Target, isoprenyl transferase from bacteria: MTQELILRAPETFITDSPAALDTARPPLPTHLAVILDGNRRWADRLGLPAADGYRAGGRNVHALLSWCEETGIPFVTLWPLSTENLQRDAGELRDLLAVIGDVFDELAACGRWRLHVIGDLTQLPPATAERIRAAQQRTAHARGLDVNIAVAYSGRLDLLHAVRSLIAEHVAAGTVEQLLAQLSPELIASRLYTAGQPEPDLVIRTSGEQRLSNFMLWQTAFSEFYFTPTCWPDFGRDDFEQAIDAYGKRARRFGK

Starting design, a 63-residue minibinder: MRRERTLRERYLEAFKDAYAAYRELIGSDTPEGREAKRRWQEALRAYKEVLSLERLLARLLGR

Co-folded model of the target and the binder:
């Protein structure tokens, strides 16, 4: 008996085998992040207003989270609105914010997943910010996935927020010299919007651009990146599974 | 009607509980904070092992 059994390799299954049966499970990401790009491009290609692209993209969020839940990926981050997007045409921004609010309401009504808002909500209209906070609070005890939704977010903002938080805390406590002596990557990470979570293992960006664009700069230092030309509204189950498979092959090659 | 939790679901719930406890203590340099971090790391490892087993069984059964 020379076959290796992946669950345990007790005396039953090892050594000079014929072409070794590869029963090793490819690793799965613990934390998947998705940059949801291409809603406007999708609508434009179809001759539709940008708002229709935003609505189509919004409808696709629940499907993605369901696929993550079925696969067993326990942390998900979605990036629908950057701080740079706040400079868009006011009507277009209003439509996008309405869709984001609707997605928060729908996910909260579903009740399966714990929603975490990351970003600077003070840059949003107060009614929108309150709608988003209410959804987060409503899901605080959900037992499924943990889902970060990044709104008015950028990686530089997140890092600046963390550094300011550390400084303010130590100034108030009179412990700035201790901060200087103890400053570490872990201490900075403990003040990011995503503190306590495992870092993203895989970042997917839809719609063909091959860059981070000020997304989770600190947290993605060791992430695998998967870029697809598919626009977010068209990103389907097969696209998701291809990204997961690609991640598994890359992670296995580098020793996990 | 009551549904039995699967093994993966039980480990996910345990992991989620450990994560919630750890989250309350992030940035703390206390014995309680270190223990919460250790428990969270162990729970995550256990969840990943169960998930890996479930995927292996599904593959072997043609699913």
């Amino acid at each position: 008996m020379t076959q290796e059994l992946i669950l345990r390799a007790p005396e039953t299954f090892i050594t000079d085998s014929p072409a070794a049966l590869d029963t090793a499970r490819p690793p799965l990401p613990t934390h998947l992040a998705v940059i949801l790009d291409g809603n406007r491009r999708w609508a434009d290609r179809l001759g539709l207003p940008a708002a229709d692209g935003y609505r189509a993209g919004g409808r696709n969020v629940h499907a993605l989270l369901s696929w993550c839940e079925e696969t067993g990926i326990p942390f998900v981050t979605l990036w629908p609105l950057s701080t740079e997007n706040l400079q868009r045409d006011a009507g277009e921004l209003r439509d996008l914010l309405a869709v984001i609010g609707d997605v928060f309401d729908e996910l909260a009504a579903c009740g399966r997943w714990r929603l975490h808002v990351i970003g600077d909500l003070t840059q949003l209209p107060p009614a929108t910010a309150e709608r988003i906070r209410a959804a987060q609070q409503r899901t605080a005890h959900a037992r499924g996935l943990d889902v970060n939704i990044a709104v008015a977010y950028s990686g530089r903002l997140d890092l600046l927020h963390a550094v300011r938080s550390l400084i303010a805390e130590h100034v108030a406590a009179g412990t700035v010299e201790q901060l200087l002596a103890q400053l570490s990557p872990e201490l900075i990470a403990s003040r990011l919007y995503t503190a306590g979570q495992p870092e993203p293992d895989l970042v997917i960006r839809t719609s063909g651009e091959q860059r981070l664009s000020n997304f989770m700069l600190w947290q993605t230092a060791f992430s695998e990146f998967y870029f697809t030309p598919t626009c977010w509204p068209d990103f389907g189950r097969d696209d998701f599974e291809q990204a997961i498979d690609a991640y598994g092959k890359r992670a296995r090659r580098f020793g996990k | 009607m009551r549904r039995e939790r699967t093994l993966r679901e039980r480990y996910l719930e345990a992991f989620k509980d450990a994560y919630a406890a750890y989250r309350e203590l992030i940035g703390s340099d206390t014995p309680e904070g270190r223990e919460a971090k250790r428990r969270w790391q162990e729970a995550l490892r256990a969840y990943k092992e169960v998930l890996s087993l479930e995927r292996l069984l599904a593959r072997l059964l043609g699913r």

The site centred on target Pro74 and Phe75, flanked by the charged Arg114, Arg143 and Asp146 and by loops around Leu28 and Gly196. On the binder's first helix, Phe15 and Tyr19 lay against target Phe75, Lys16 paired with target Asp146, and Glu13 and Asp17 paired with target Arg143. The second helix ran from Trp40, against target Pro198, to Leu51 and Arg55, against target Leu28. All structures and outcomes described here are computed predictions, and none was tested experimentally.

Round 1 made the replacement L51P in the starting design, and from what the model says, it likely enhanced binding. In the second helix, Leu51 had rested on target Leu28 and Gly72, whereas proline made no lasting contact. The binder shifted: its Arg8 moved a hydrogen bond from the backbone of target Glu70 to that of Gly72, and its Leu12 met target Pro74. Proline tends to distort helices, so the gain may have come from this repositioning. The variant became the running best.

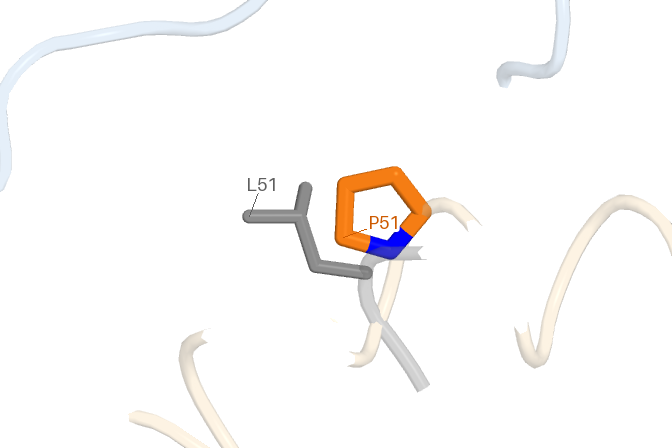
L51P, with the old binder overlaid on the new pose, the old side chain gray and the new one orange; target residues, blue in close-ups, are too distant to appear. Only one of the repeated predictions is pictured each time, with dashes for its possible hydrogen bonds; only those that persist from model to model count as bonds in the text.

Round 2 combined K16W, E49K and L61R, which were predicted to be very harmful to binding. Binder Lys16 had touched target Phe75, hydrogen-bonded to the Gly144 backbone and formed a salt bridge with Asp146, while binder Glu49 and Leu61 had only grazed the target. The variant could not be placed reliably. Exchanging the lysine's charge for a bulky ring is a plausible cause, although the replacements were not separated.

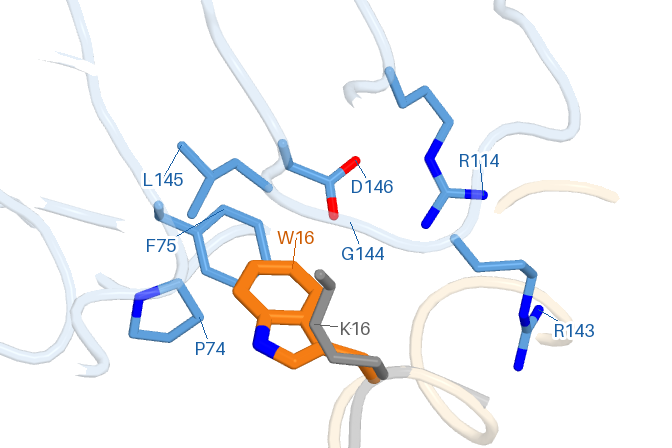
K16W, overlaid on the earlier pose, with target Phe75, Gly144 and Asp146.

Round 3 introduced Y11I, which in silico lowered affinity for the target. Tyr11, in the first helix, had hydrogen-bonded to the backbone of target Leu5. Isoleucine, whose side chain cannot form such a bond, found no stable partner. The pose shifted, and binder Arg8 and Lys16 lost their bonds to the target backbone, suggesting that the tyrosine had helped hold this arrangement.

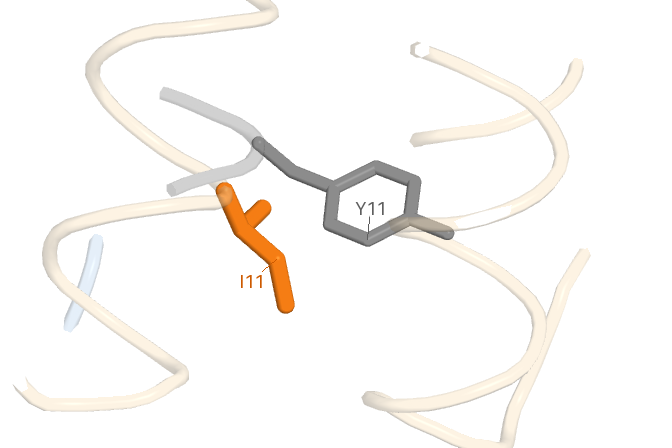
Y11I, with the old binder overlaid on the new pose and no target residue near enough to draw.

In round 4, with L56T, the binder was predicted to grip the target about as well as the running best. Leu56, in the second helix, had lain against target Met1. The smaller, more polar threonine gave this up, and binder Leu53 left target Leu5. These contacts with the start of the target chain apparently mattered little. The replacement was not kept.

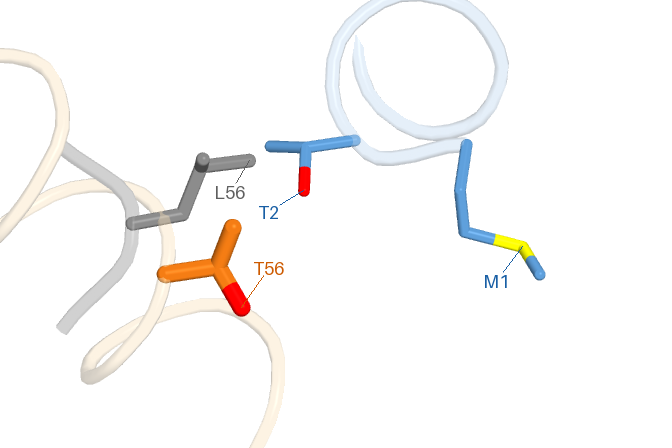
L56T, with target Met1 and Thr2.

Round 5 brought together Y19Q, A20S and W40A, which according to the model likely diminished binding. Binder Tyr19 had fitted against target Phe75, Asp146, Gly196 and Gln197, hydrogen-bonding to the last, and binder Trp40 had bonded to the backbone of target Gly196. The binder now sat differently, with its Gln19 bonded to the backbone of target Gly72 and neither Ser20 nor Ala40 engaged. The loss of aromatic surface probably unseated it, but no single replacement could be blamed.

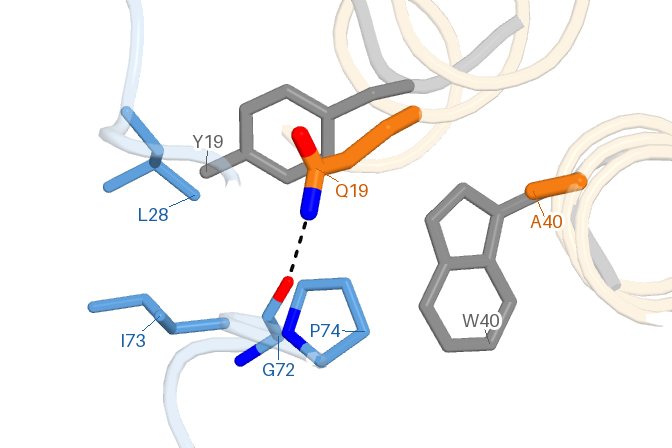
Y19Q and W40A, with the old binder overlaid on the new pose beside target Leu28, Gly72, Ile73 and Pro74.

Round 6 tested D17Q, G27S and L57F, and for binding to the target the set was computed to be severely harmful. Binder Asp17 had formed a salt bridge with target Arg143, which neutral glutamine cannot reproduce. Gly27, in the binder's loop, had only brushed target Arg191, and Leu57, in its second helix, had no regular partner. No dependable pose emerged, so the lost charge, a less flexible loop and the added bulk all remained possible causes.

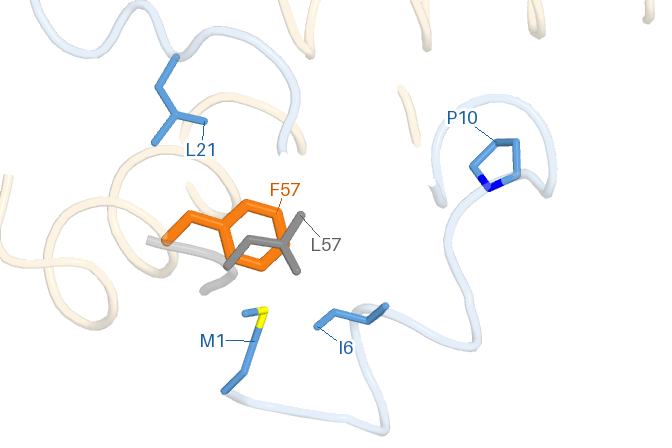
L57F, with target Met1, Ile6, Pro10 and Leu21.

Round 7 made Y19H alone, and in silico affinity fell sharply. The model gave no trustworthy placement for the variant. Histidine is aromatic, but smaller and more polar than tyrosine, and it probably could not both cover target Phe75 and reach target Gln197. This replacement isolated binder position 19 as sensitive.

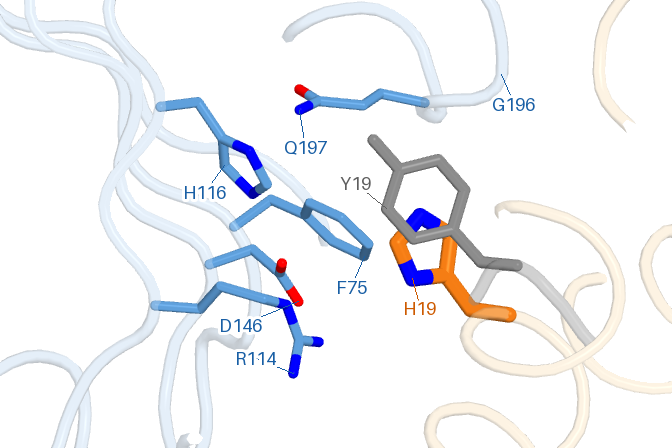
Y19H, with target Phe75, Asp146, Gly196 and Gln197.

In round 8, with K16N, L57W and L61M, the binder was expected to grip the target far worse. Its position on the target became uncertain. Of the original binder residues, only Lys16 had been firmly engaged, and asparagine is shorter and lacks the charge to pair with target Asp146. The result resembled round 2, though the accompanying replacements again prevented a firm assignment.

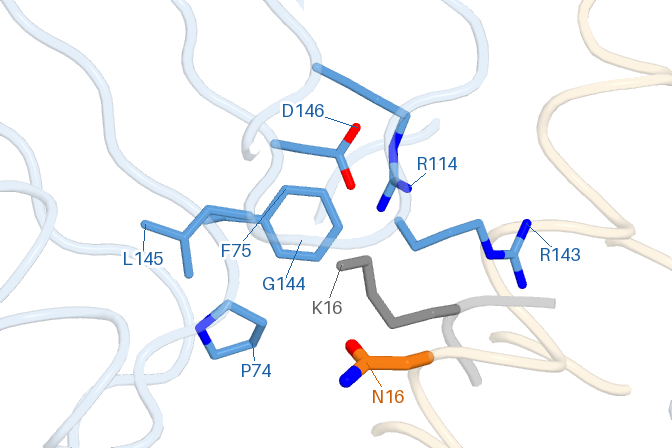
K16N, with target Phe75, Arg143, Gly144 and Asp146.

Round 9 tested K16R by itself, and by the model's account it likely diminished binding. Arginine lay against target Pro74 and hydrogen-bonded to the backbones of target Arg143 and Gly144, but the lysine's salt bridge with target Asp146 and its contact with Phe75 were gone. Positive charge alone therefore seemed insufficient. Lysine's compact amino group may fit beside the aspartate better than a broad guanidinium group does.

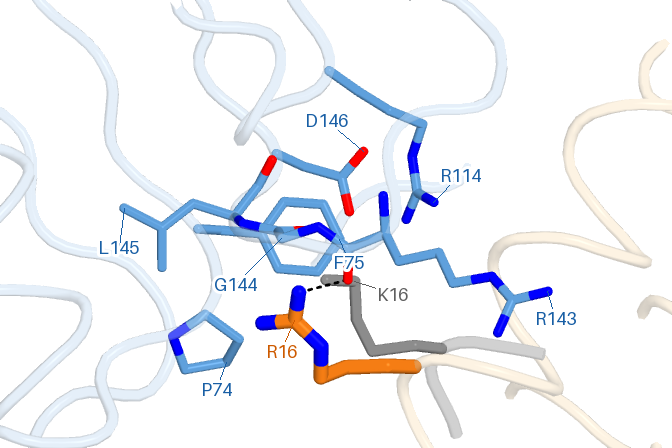
K16R, with target Pro74, Arg143, Gly144 and Asp146.

Round 10 introduced R8Y, which was predicted to be harmful to binding. In the first helix, Arg8 had leaned on target Gly72 and hydrogen-bonded to its backbone, despite the nearby positive charge of target Arg25. Tyrosine removed that repulsion, yet left the model unsure of the pose. The arginine's hold on the backbone may have outweighed the cost of its charge.

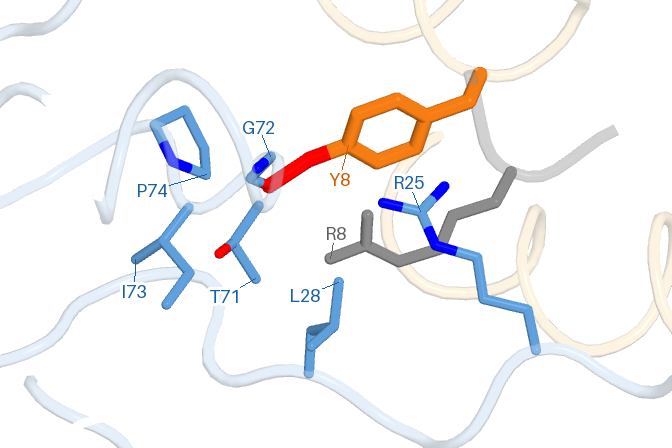
R8Y, with target Arg25, Leu28 and Gly72.

Round 11 combined K16Q, L44R and S52M, which lowered affinity in silico. Binder Gln16 kept the bond to the backbone of target Gly144 and lay against Pro74 and Phe75, but offered target Asp146 a hydrogen bond in place of a salt bridge. In the second helix, Arg44 and Met52 found no stable partners, and Lys48 lost a salt bridge with target Asp201. Either lost charge pair could have contributed. The running best still carried only L51P.

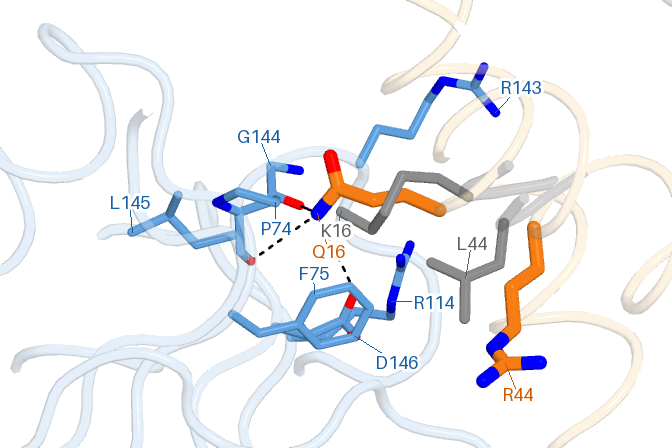
K16Q and L44R, with target Pro74, Phe75, Gly144 and Asp146.

In round 12, with W40L, the modelled grip on the target was about the same. Leucine still rested on target Gly196, although it could not make the tryptophan's hydrogen bond to that backbone, and binder Ile26 left target Ala195. A sizeable nonpolar side chain thus appeared sufficient here, consistent with the poorer result of the alanine-containing variant in round 5. Trp40 was retained.

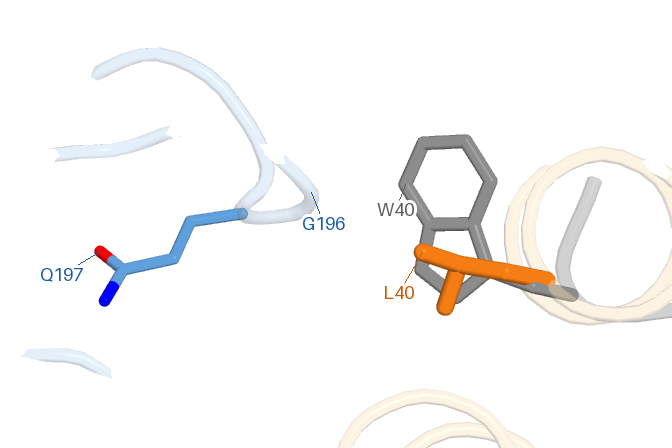
W40L, with target Gly196 and Gln197.

Round 13 made F15M, and from what the model says, it likely enhanced binding. Binder Phe15 had contacted target Phe75 and Pro198, whereas methionine settled on Pro74 and Phe75. Binder Lys16 also reached target Pro74 and binder Trp40 reached target Phe75, while some packing against target Ala195 and Gly196 was lost. The flexible side chain may have let its neighbours close around the central hydrophobic patch. F15M joined L51P in the running best.

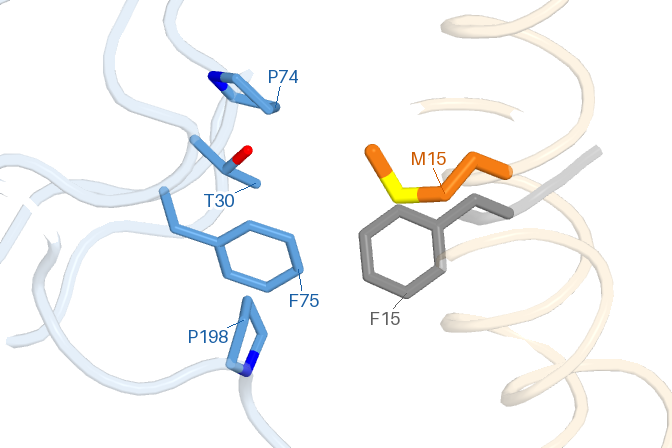
F15M, with target Thr30, Pro74, Phe75 and Pro198.

Round 14 combined R5K, P51L and L56E, which were predicted to be highly beneficial for binding. The restored Leu51 again rested on target Leu28 and Gly72. Binder Arg5 had made a backbone hydrogen bond with target Ala20, while Lys5 lay near the like-charged target Arg143. Binder Leu56 had contacted target Thr2, while Glu56 only skimmed target Arg25. The pose shifted, returning binder Arg8 to the backbone of target Glu70 and binder Glu13 to its salt bridge with target Arg143.

Since proline had outperformed leucine in round 1, the gain could not simply be credited to Leu51, whose value may depend on the surrounding sequence. All three replacements entered the running best.

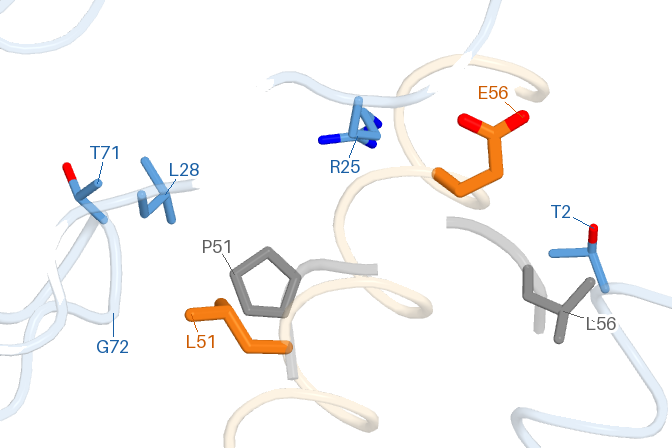
P51L and L56E, with the old binder overlaid on the new pose beside target Thr2, Arg25, Leu28 and Gly72.

Round 15 introduced D17F, which in silico lowered affinity for the target. The salt bridge from binder Asp17 to target Arg143 disappeared, phenylalanine made no lasting contact in its place, and binder Lys16 also lost touch with that arginine. An acidic side chain seemed better suited here, in agreement with round 6. The replacement was not kept.

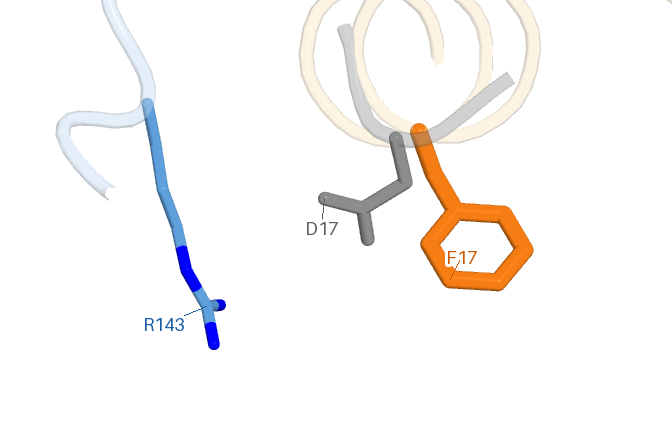
D17F, with target Arg143.

The best design overall came from round 14. It differed from the start by R5K, F15M and L56E, had a confidently modelled interface and was predicted to bind far better than the starting design.

Final design: MRREKTLRERYLEAMKDAYAAYRELIGSDTPEGREAKRRWQEALRAYKEVLSLERELARLLGR

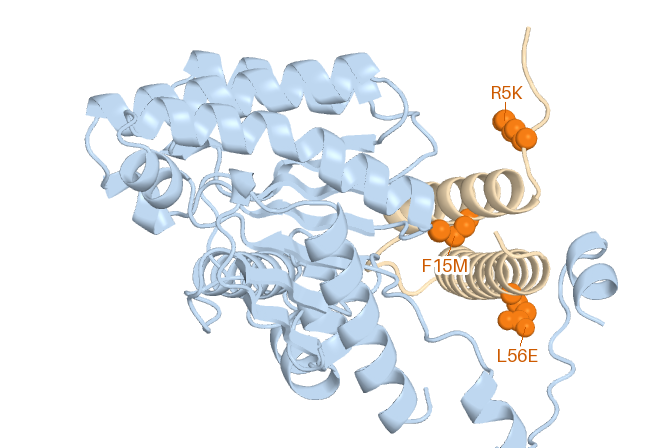
The whole final complex, with the target pale blue, the binder pale orange and side chains that differ from the start as orange spheres.

Taken together, the predictions favored a binder whose first helix covers target Pro74 and Phe75 and complements the charges beside them. The clearest preferences in the binder were tyrosine at 19, to span target Phe75 and Gln197; lysine at 16, to pair with target Asp146; aspartate at 17, to join Glu13 in pairing with target Arg143; and arginine at 8, to bond to the target backbone. At position 15, flexible methionine was preferred to phenylalanine.

The second helix appeared more tolerant. Position 40 accepted tryptophan or leucine, position 56 did not need to be hydrophobic, and leucine at 51 covered target Leu28 in the best design, although proline did better in the starting sequence. The predictions argued against shrinking binder Tyr19, removing the charge of Asp17, introducing R8Y or Y11I, or replacing Lys16, even with arginine.